User: What surface of the SprT-like protein from Staphylococcus does this nanobody cover?

Target: MNNQELQKLTESIAMNDFNQPFQHRVFFNKRLRTTGGRYMLESHHIEINPKQYETYGKQALIDIIKHELCHYFLHIEGKGYQHKD

Starting nanobody: QVQLVESGGGSVQAGGSLRLSCAASGYTLSTALVGWFRQAPGKEREGVAALLGSTGSTYYADSVKGRFTVSLDNAKNTVYLQMNSLKPEDTALYYCAAASSIPSFGFYPEDVDYWGQGTQVTVSA

Here is the predicted structure of the unmutated complex.
């Protein structure tokens, strides 16, 4: 799976599971070692550890994408949704 | 220049409490993932507690859940670690840490952008 395919998969999950468009970038970062992915607070992009797909298959990758999209949507929607609830 | 300055470490008997503070300058903690790591002699640095400044969401290592509380004072740009029911196993050098990203699985030293100098916590039996 390349970065273009990852982008399309992430956009599909955003619409199907969150009913919201993903409007930023996602790509693989080979330098990630212990984490499966990360959401960047300043640029709003998502980085994925390619080892998650290589080692554990597509479902593991999808689960990580969902986790990072949760951070993305909570952060983008701002403080009104996110406090204490 | 980003600086994180810890204080509040010291020696305490088992069962006691300490409150660590970390004052930040040059970096706004309310926009960051901020937290505490610790390193005991001969061990690797491990995450203890973290707080996402934008949401107030908190995360704790299993070994400290229910005993430690992380909090953020936005006005003072200062993160705290309240440590209760301390055990000898909590003896370590405690580091303040801040990151500009949220990792998927845990919060590891490689995810940290800024470190404090560390403050020693010693818990005697």

Advisor: It covers a target loop around Arg33 to Thr35, the strand from Gly37 to Met40, the following Leu41, and a helix face bearing Ile64, His67, Glu68 and His71. The nanobody's CDR3 makes most of the contacts, pairing its backbone with the strand. Numbering is sequential along each chain. All structures and binding changes here are predictions, not measurements.

User: With that as the baseline, what do the CDR3 mutations Ile102Tyr, Ser104Leu and Asp111Ser do together?

Advisor: Predicted affinity is lower. Ile102 rests against target Leu41 and His71, Ser104 hydrogen-bonds to target Gly37 and Glu68, and Asp111 grazes target Thr35. The variant has no reliable pose, and no single mutation can be blamed.

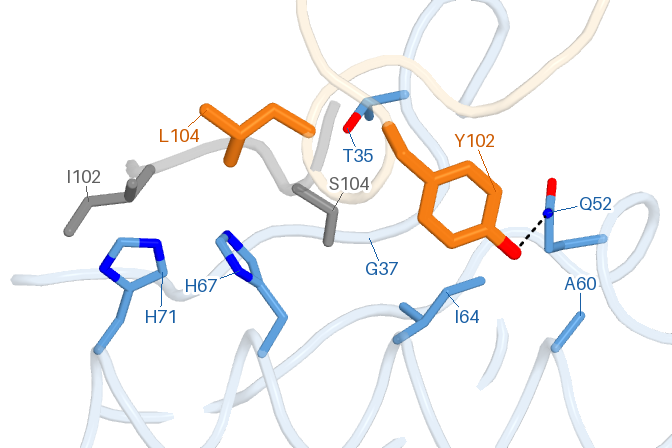
Ser104Leu and Ile102Tyr near target Gly37, His67 and His71, with old side chains gray, new ones orange and target residues blue. The close-ups each come from a single predicted structure, whose polar contacts are dashed; the discussion ignores those that don't recur across predictions.

User: What about Tyr108Phe in CDR3?

Advisor: It is predicted to be neutral and is not kept. Tyr108 lies against target Thr34. Its hydroxyl may be dispensable, though the phenylalanine's placement is uncertain.

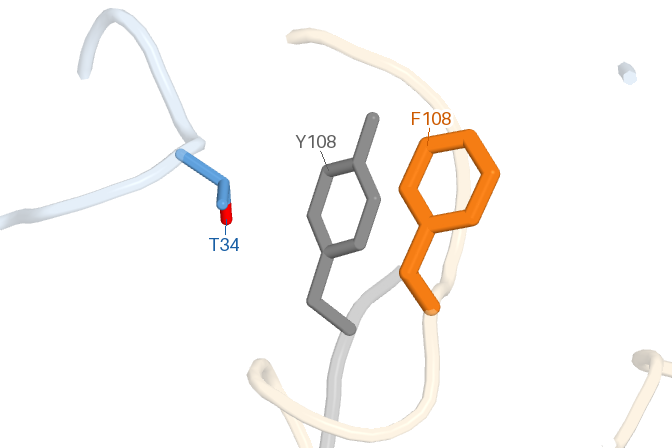
Tyr108Phe beside target Thr34.

User: And Glu110His, in the same loop?

Advisor: This is a poorer predicted binder. Glu110 hydrogen-bonds to the backbone of target Arg33 and Thr34. No dependable pose emerges, but histidine probably cannot replace a carboxylate that accepts several hydrogen bonds at once.

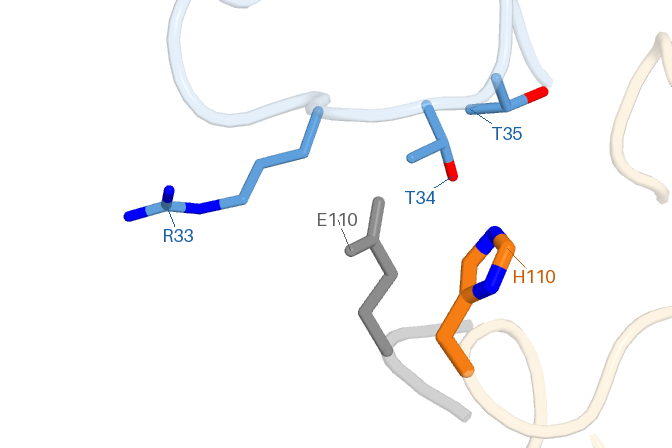
Glu110His with target Arg33, Thr34 and Thr35.

User: How does Thr55Pro in CDR2 fare?

Advisor: Predicted affinity is about the same, so the baseline stands. Threonine brushes target His83, while proline sits against target Gly78, with no evident gain.

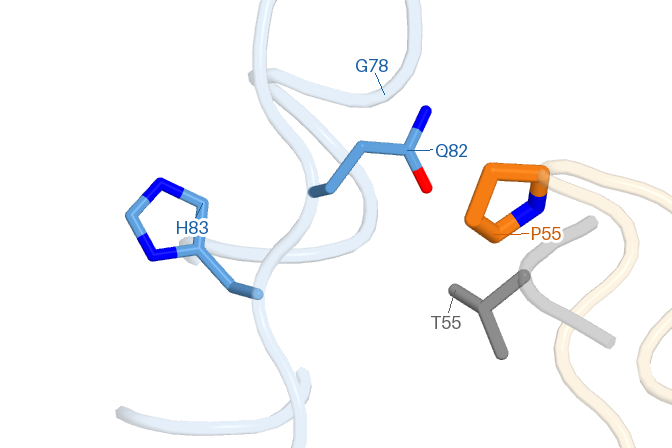
Thr55Pro near target Gly78, Gln82 and His83.

User: What does Ser104Asp do?

Advisor: It is predicted to be deleterious. Serine fits against target Gly36 and Gly37 and hydrogen-bonds to target Glu68. The variant cannot be placed reliably, but a larger, negative side chain would plausibly crowd the glycines and repel the glutamate.

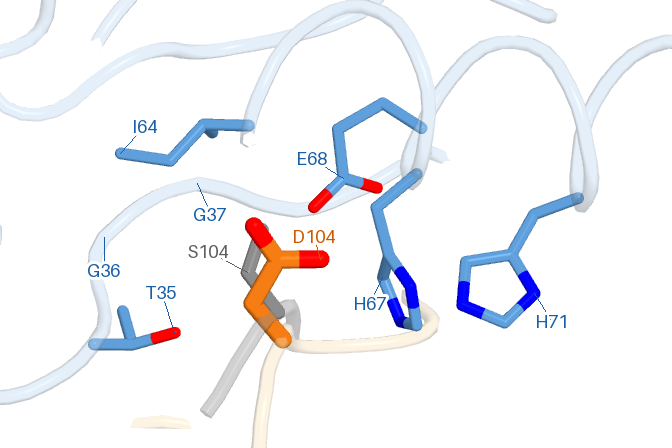
Ser104Asp with target Gly36, Gly37 and Glu68.

User: And Ser100Lys in CDR3?

Advisor: Predicted affinity is higher, and this becomes the baseline. Both residues make the same backbone hydrogen bond with target Leu41, so the contacts in this model leave the gain unexplained.

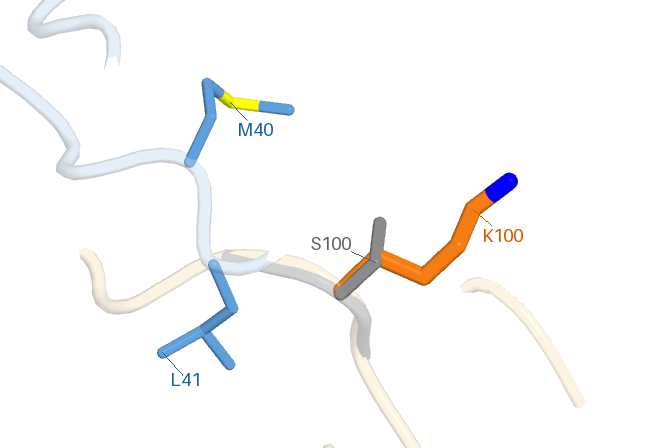
Ser100Lys beside target Met40 and Leu41.

User: What about Leu33Phe in CDR1, with Ser101Asp and Phe105Trp in CDR3?

Advisor: The combination is predicted to be deleterious. Leu33 skims target Leu41, Ser101 lies against target Arg38 and Met40, and Phe105 meets target Thr35, Gly36, Gln52 and Ile64. Added bulk or charge may fit badly, but the pose is uncertain and the effects cannot be separated.

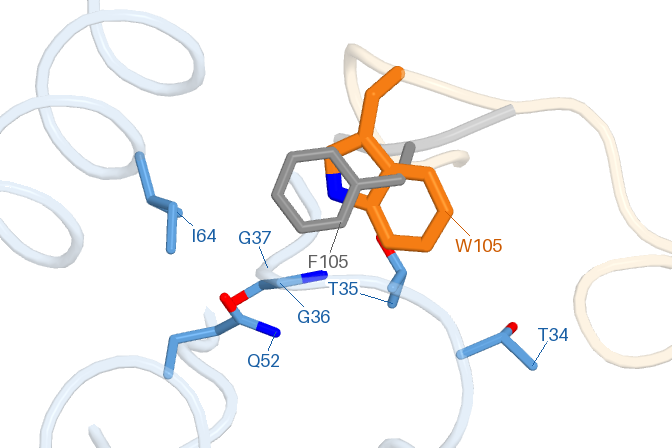
Phe105Trp, with the variant overlaid on the earlier pose, near target Thr35, Gln52 and Ile64.

User: What does Ile102Tyr do alone?

Advisor: Predicted affinity is lower. Ile102 pairs its backbone with target Tyr39 and nestles among that residue, Leu41 and His71. Tyrosine gives no trustworthy pose and may be too large for this spot.

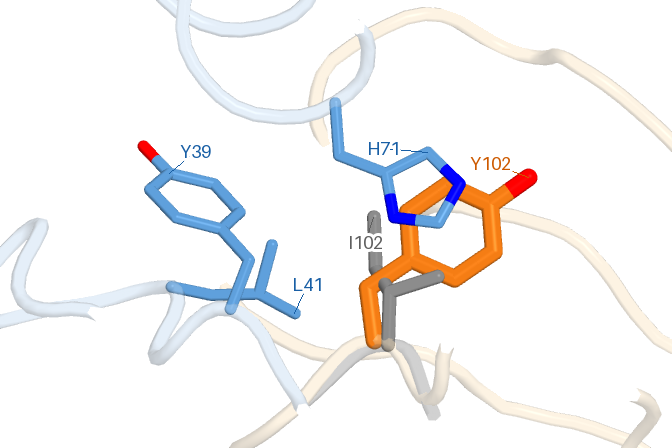
Ile102Tyr among target Tyr39, Leu41 and His71.

User: And Ile102Phe, Pro103Asn and Phe105Asn together?

Advisor: That is a far poorer predicted binder, with no settled pose. It replaces two hydrophobic contact residues, Ile102 and Phe105, and a proline lying lightly along the target strand. Both packing and CDR3 shape may suffer, though each mutation's share is unknown.

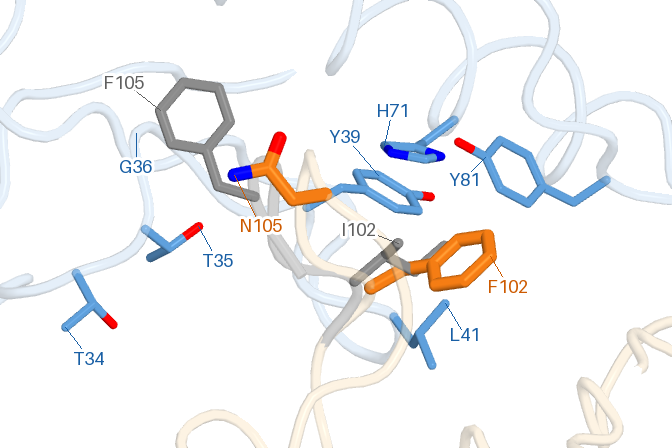
Ile102Phe and Phe105Asn near target Thr35, Tyr39, Leu41 and His71.

User: How about Leu33Asn in CDR1, with Gly53Ala and Thr55Pro in CDR2?

Advisor: The set is predicted to be beneficial, and all three join the baseline. Asn33, like leucine, only skims target Leu41. Ala53 packs against Leu41 where glycine had no steady contact, and Pro55 rests on target Leu74, which threonine merely brushed.

The pose also shifts. Binder Ser30 and Ala32 gain backbone hydrogen bonds to target His83, and binder Thr31 meets target Gln82. Binder Leu52, Ile102 and Ser104 each lose a contact, with target Leu41, Tyr39 and Thr35 respectively. The new nonpolar packing may help, but no mutation can take the credit, and Thr55Pro alone is neutral on the earlier baseline.

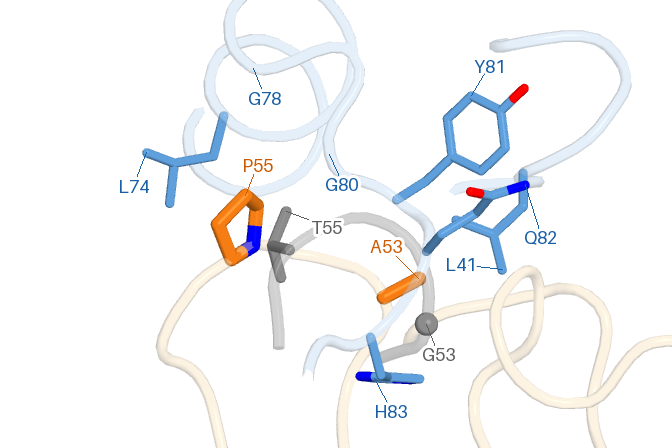
Thr55Pro and Gly53Ala near target Leu41, Leu74 and His83.

User: What does Ser30Asn in CDR1 do?

Advisor: Predicted affinity is much lower. Ser30 bonds to target His83 backbone to backbone, which asparagine could in principle also do. The variant has no reliable pose, and the size of the loss is unexplained.

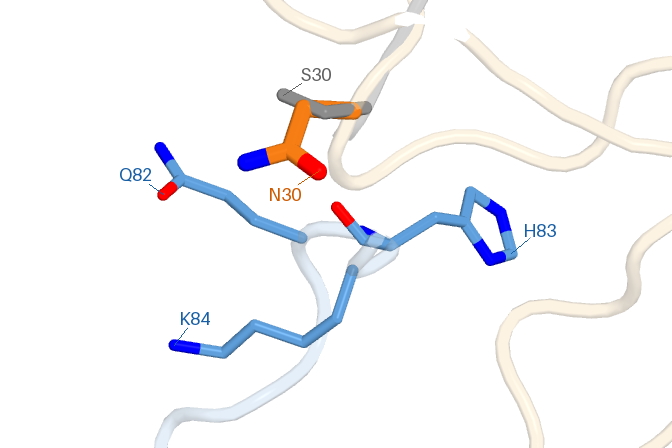
Ser30Asn, with the variant overlaid on the earlier pose, near target Gln82, His83 and Lys84.

User: And Leu52Ala in CDR2?

Advisor: This is a far better predicted binder and becomes the baseline. Leucine only grazes target His71 and His83, and alanine has no steady contact. Binder Glu110 gains packing against target Leu32, while the CDR1 contacts with target Gln82 and His83 disappear. Removing bulk may let CDR3 seat better, though the contacts do not establish that.

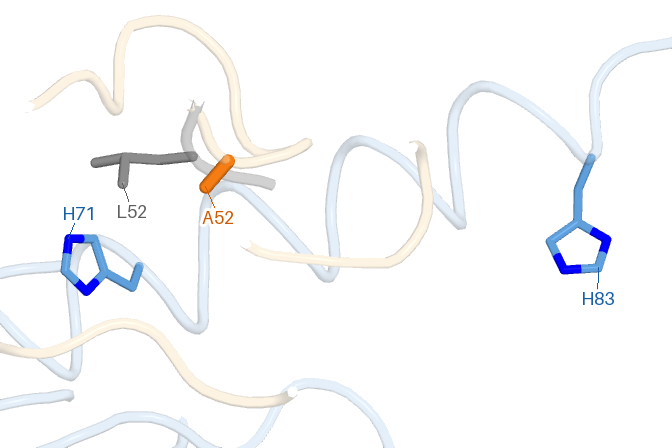
Leu52Ala near target His71 and His83.

User: What about Phe105Leu?

Advisor: It is predicted to be strongly deleterious. Phe105 now lies against target His67, whereas leucine finds no steady partner, and binder Ser104 loses a hydrogen bond to target Glu68. The ring's reach and flat face may brace this part of CDR3 against the helix.

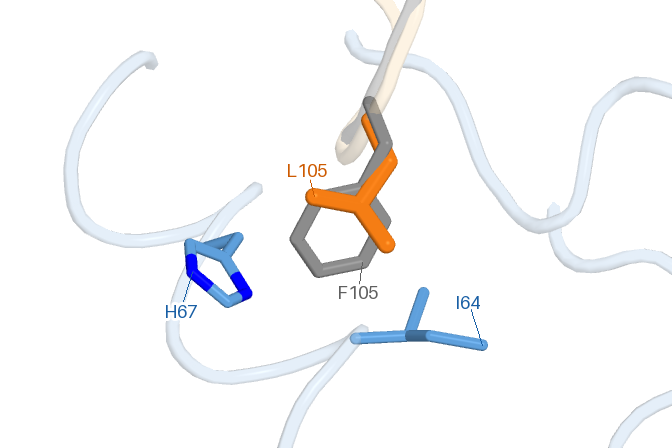
Phe105Leu beside target Ile64 and His67.

User: How does Asp111Gln in CDR3 fare?

Advisor: Predicted affinity is far lower. In this baseline, Asp111 hydrogen-bonds to target Thr35 and forms a salt bridge with target Arg38, while glutamine hardly reaches either. Binder Glu110 also loses contacts along the target loop, although binder Pro103 and Ser104 gain some with Thr35. The negative charge probably matters here.

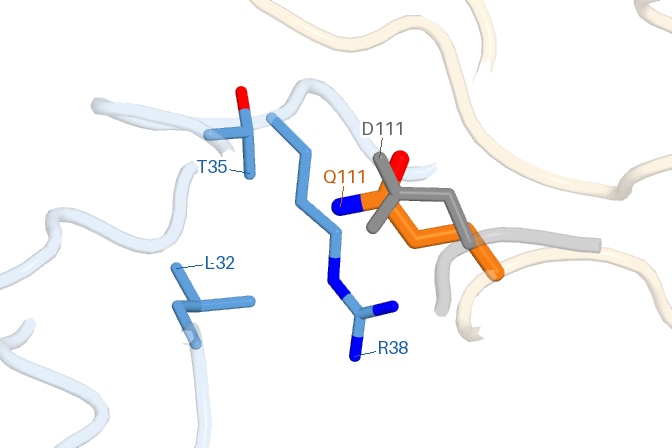
Asp111Gln with target Leu32, Thr35 and Arg38.

User: And Ile102Gln?

Advisor: It is a much poorer predicted binder. Isoleucine's packing against target Leu41 and His71 gives way to an uncertain pose. Taken with the tyrosine result, this suggests the site favors a compact, nonpolar side chain.

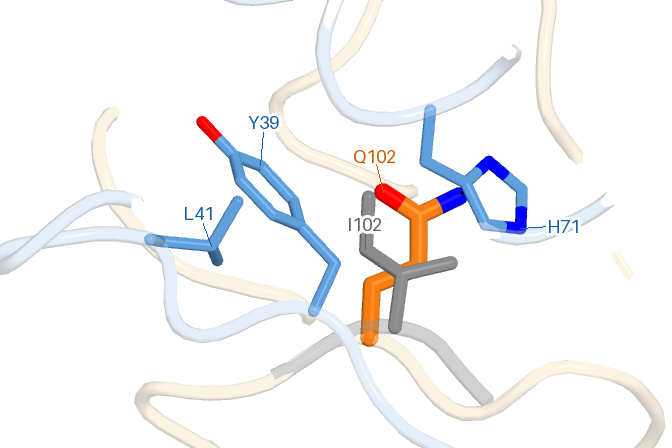
Ile102Gln among target Tyr39, Leu41 and His71.

User: What does Ala32Ile in CDR1 do?

Advisor: It is predicted to be highly deleterious. Isoleucine packs against target Leu41, which alanine only brushes, and binder Tyr27 gains a hydrogen bond to target Glu42. These added contacts do not explain the loss; the bulk might strain the binder's loops.

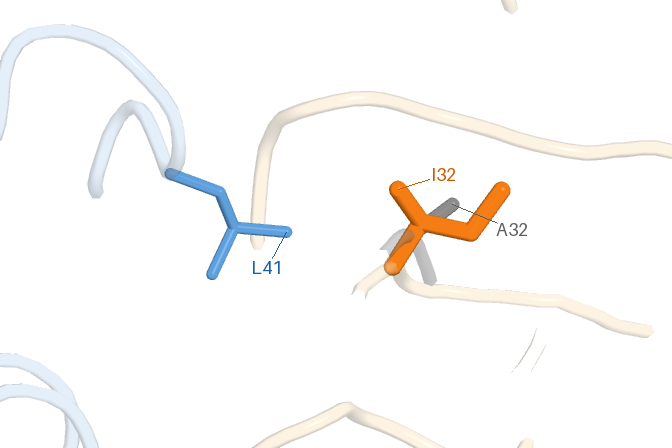
Ala32Ile beside target Leu41.

User: What about Lys100Tyr?

Advisor: Predicted affinity is much lower. In this baseline, Lys100 lies against target Glu42 and forms a salt bridge with it. Tyrosine keeps only the backbone bond to target Leu41, which suggests that the positive charge is valuable.

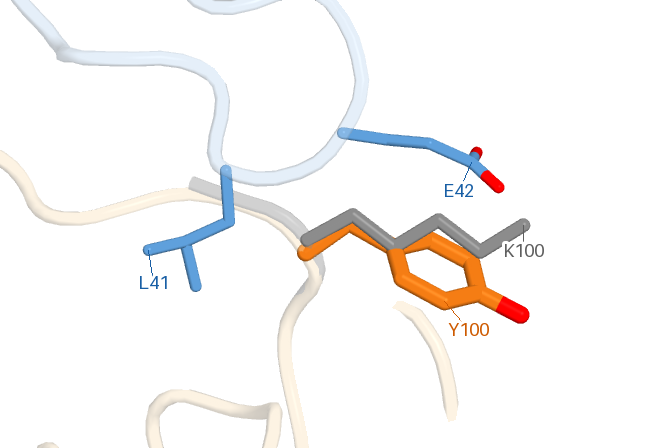
Lys100Tyr with target Leu41 and Glu42.

User: And Pro103Asn alone?

Advisor: The variant is a far poorer predicted binder. Proline touches the target only lightly, while asparagine hydrogen-bonds to target Thr35, and binder Ser104 and Phe105 gain helix contacts. However, Lys100 loses its salt bridge to target Glu42, and Ser104 its backbone pairing with target Gly37. Proline's rigidity probably holds CDR3 in register.

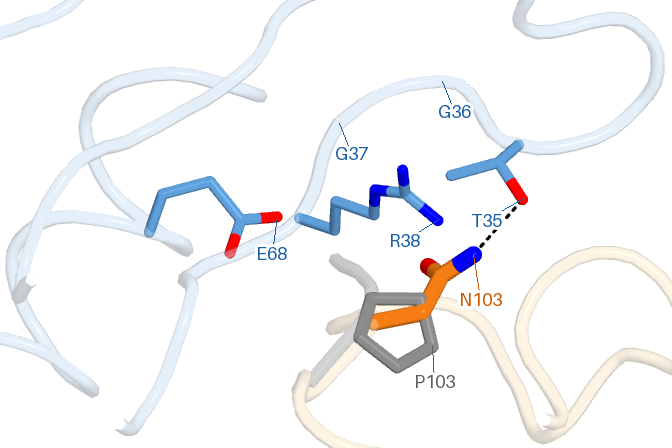
Pro103Asn near target Thr35, Gly37, Arg38 and Glu68.

User: Which design is best overall?

Advisor: It is the baseline carrying Leu33Asn, Leu52Ala, Gly53Ala, Thr55Pro and Ser100Lys, a far better predicted binder than the start, with a confidently modelled interface.

Final nanobody: QVQLVESGGGSVQAGGSLRLSCAASGYTLSTANVGWFRQAPGKEREGVAALAASPGSTYYADSVKGRFTVSLDNAKNTVYLQMNSLKPEDTALYYCAAAKSIPSFGFYPEDVDYWGQGTQVTVSA

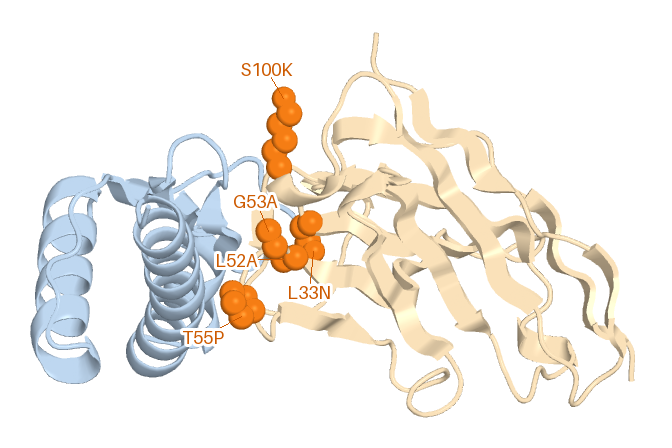
The whole final complex, with the target pale blue, the binder pale orange and side chains that differ from the start as orange spheres.

User: What does this target want from a binder?

Advisor: The predictions favor a CDR3 whose backbone pairs with target Leu41, Tyr39 and Gly37 through binder positions 100, 102 and 104. Along it, they favor compact, hydrophobic Ile102, rigid Pro103, small Ser104 bonding to target Glu68, and Phe105 against target His67. Complementary charges flank this core: binder Lys100, Glu110 and Asp111 meet target Glu42, Arg33 and Arg38 respectively. Binder position 108 tolerates tyrosine or phenylalanine.

Elsewhere on the binder, they favor small residues at 30, 32 and 52, with Asn33, Ala53 and Pro55 supported only as a set. They argue against removing the flanking charges, placing bulky or polar residues at 102 or an acid at 104, and adding contacts at the expense of CDR3's backbone pairing.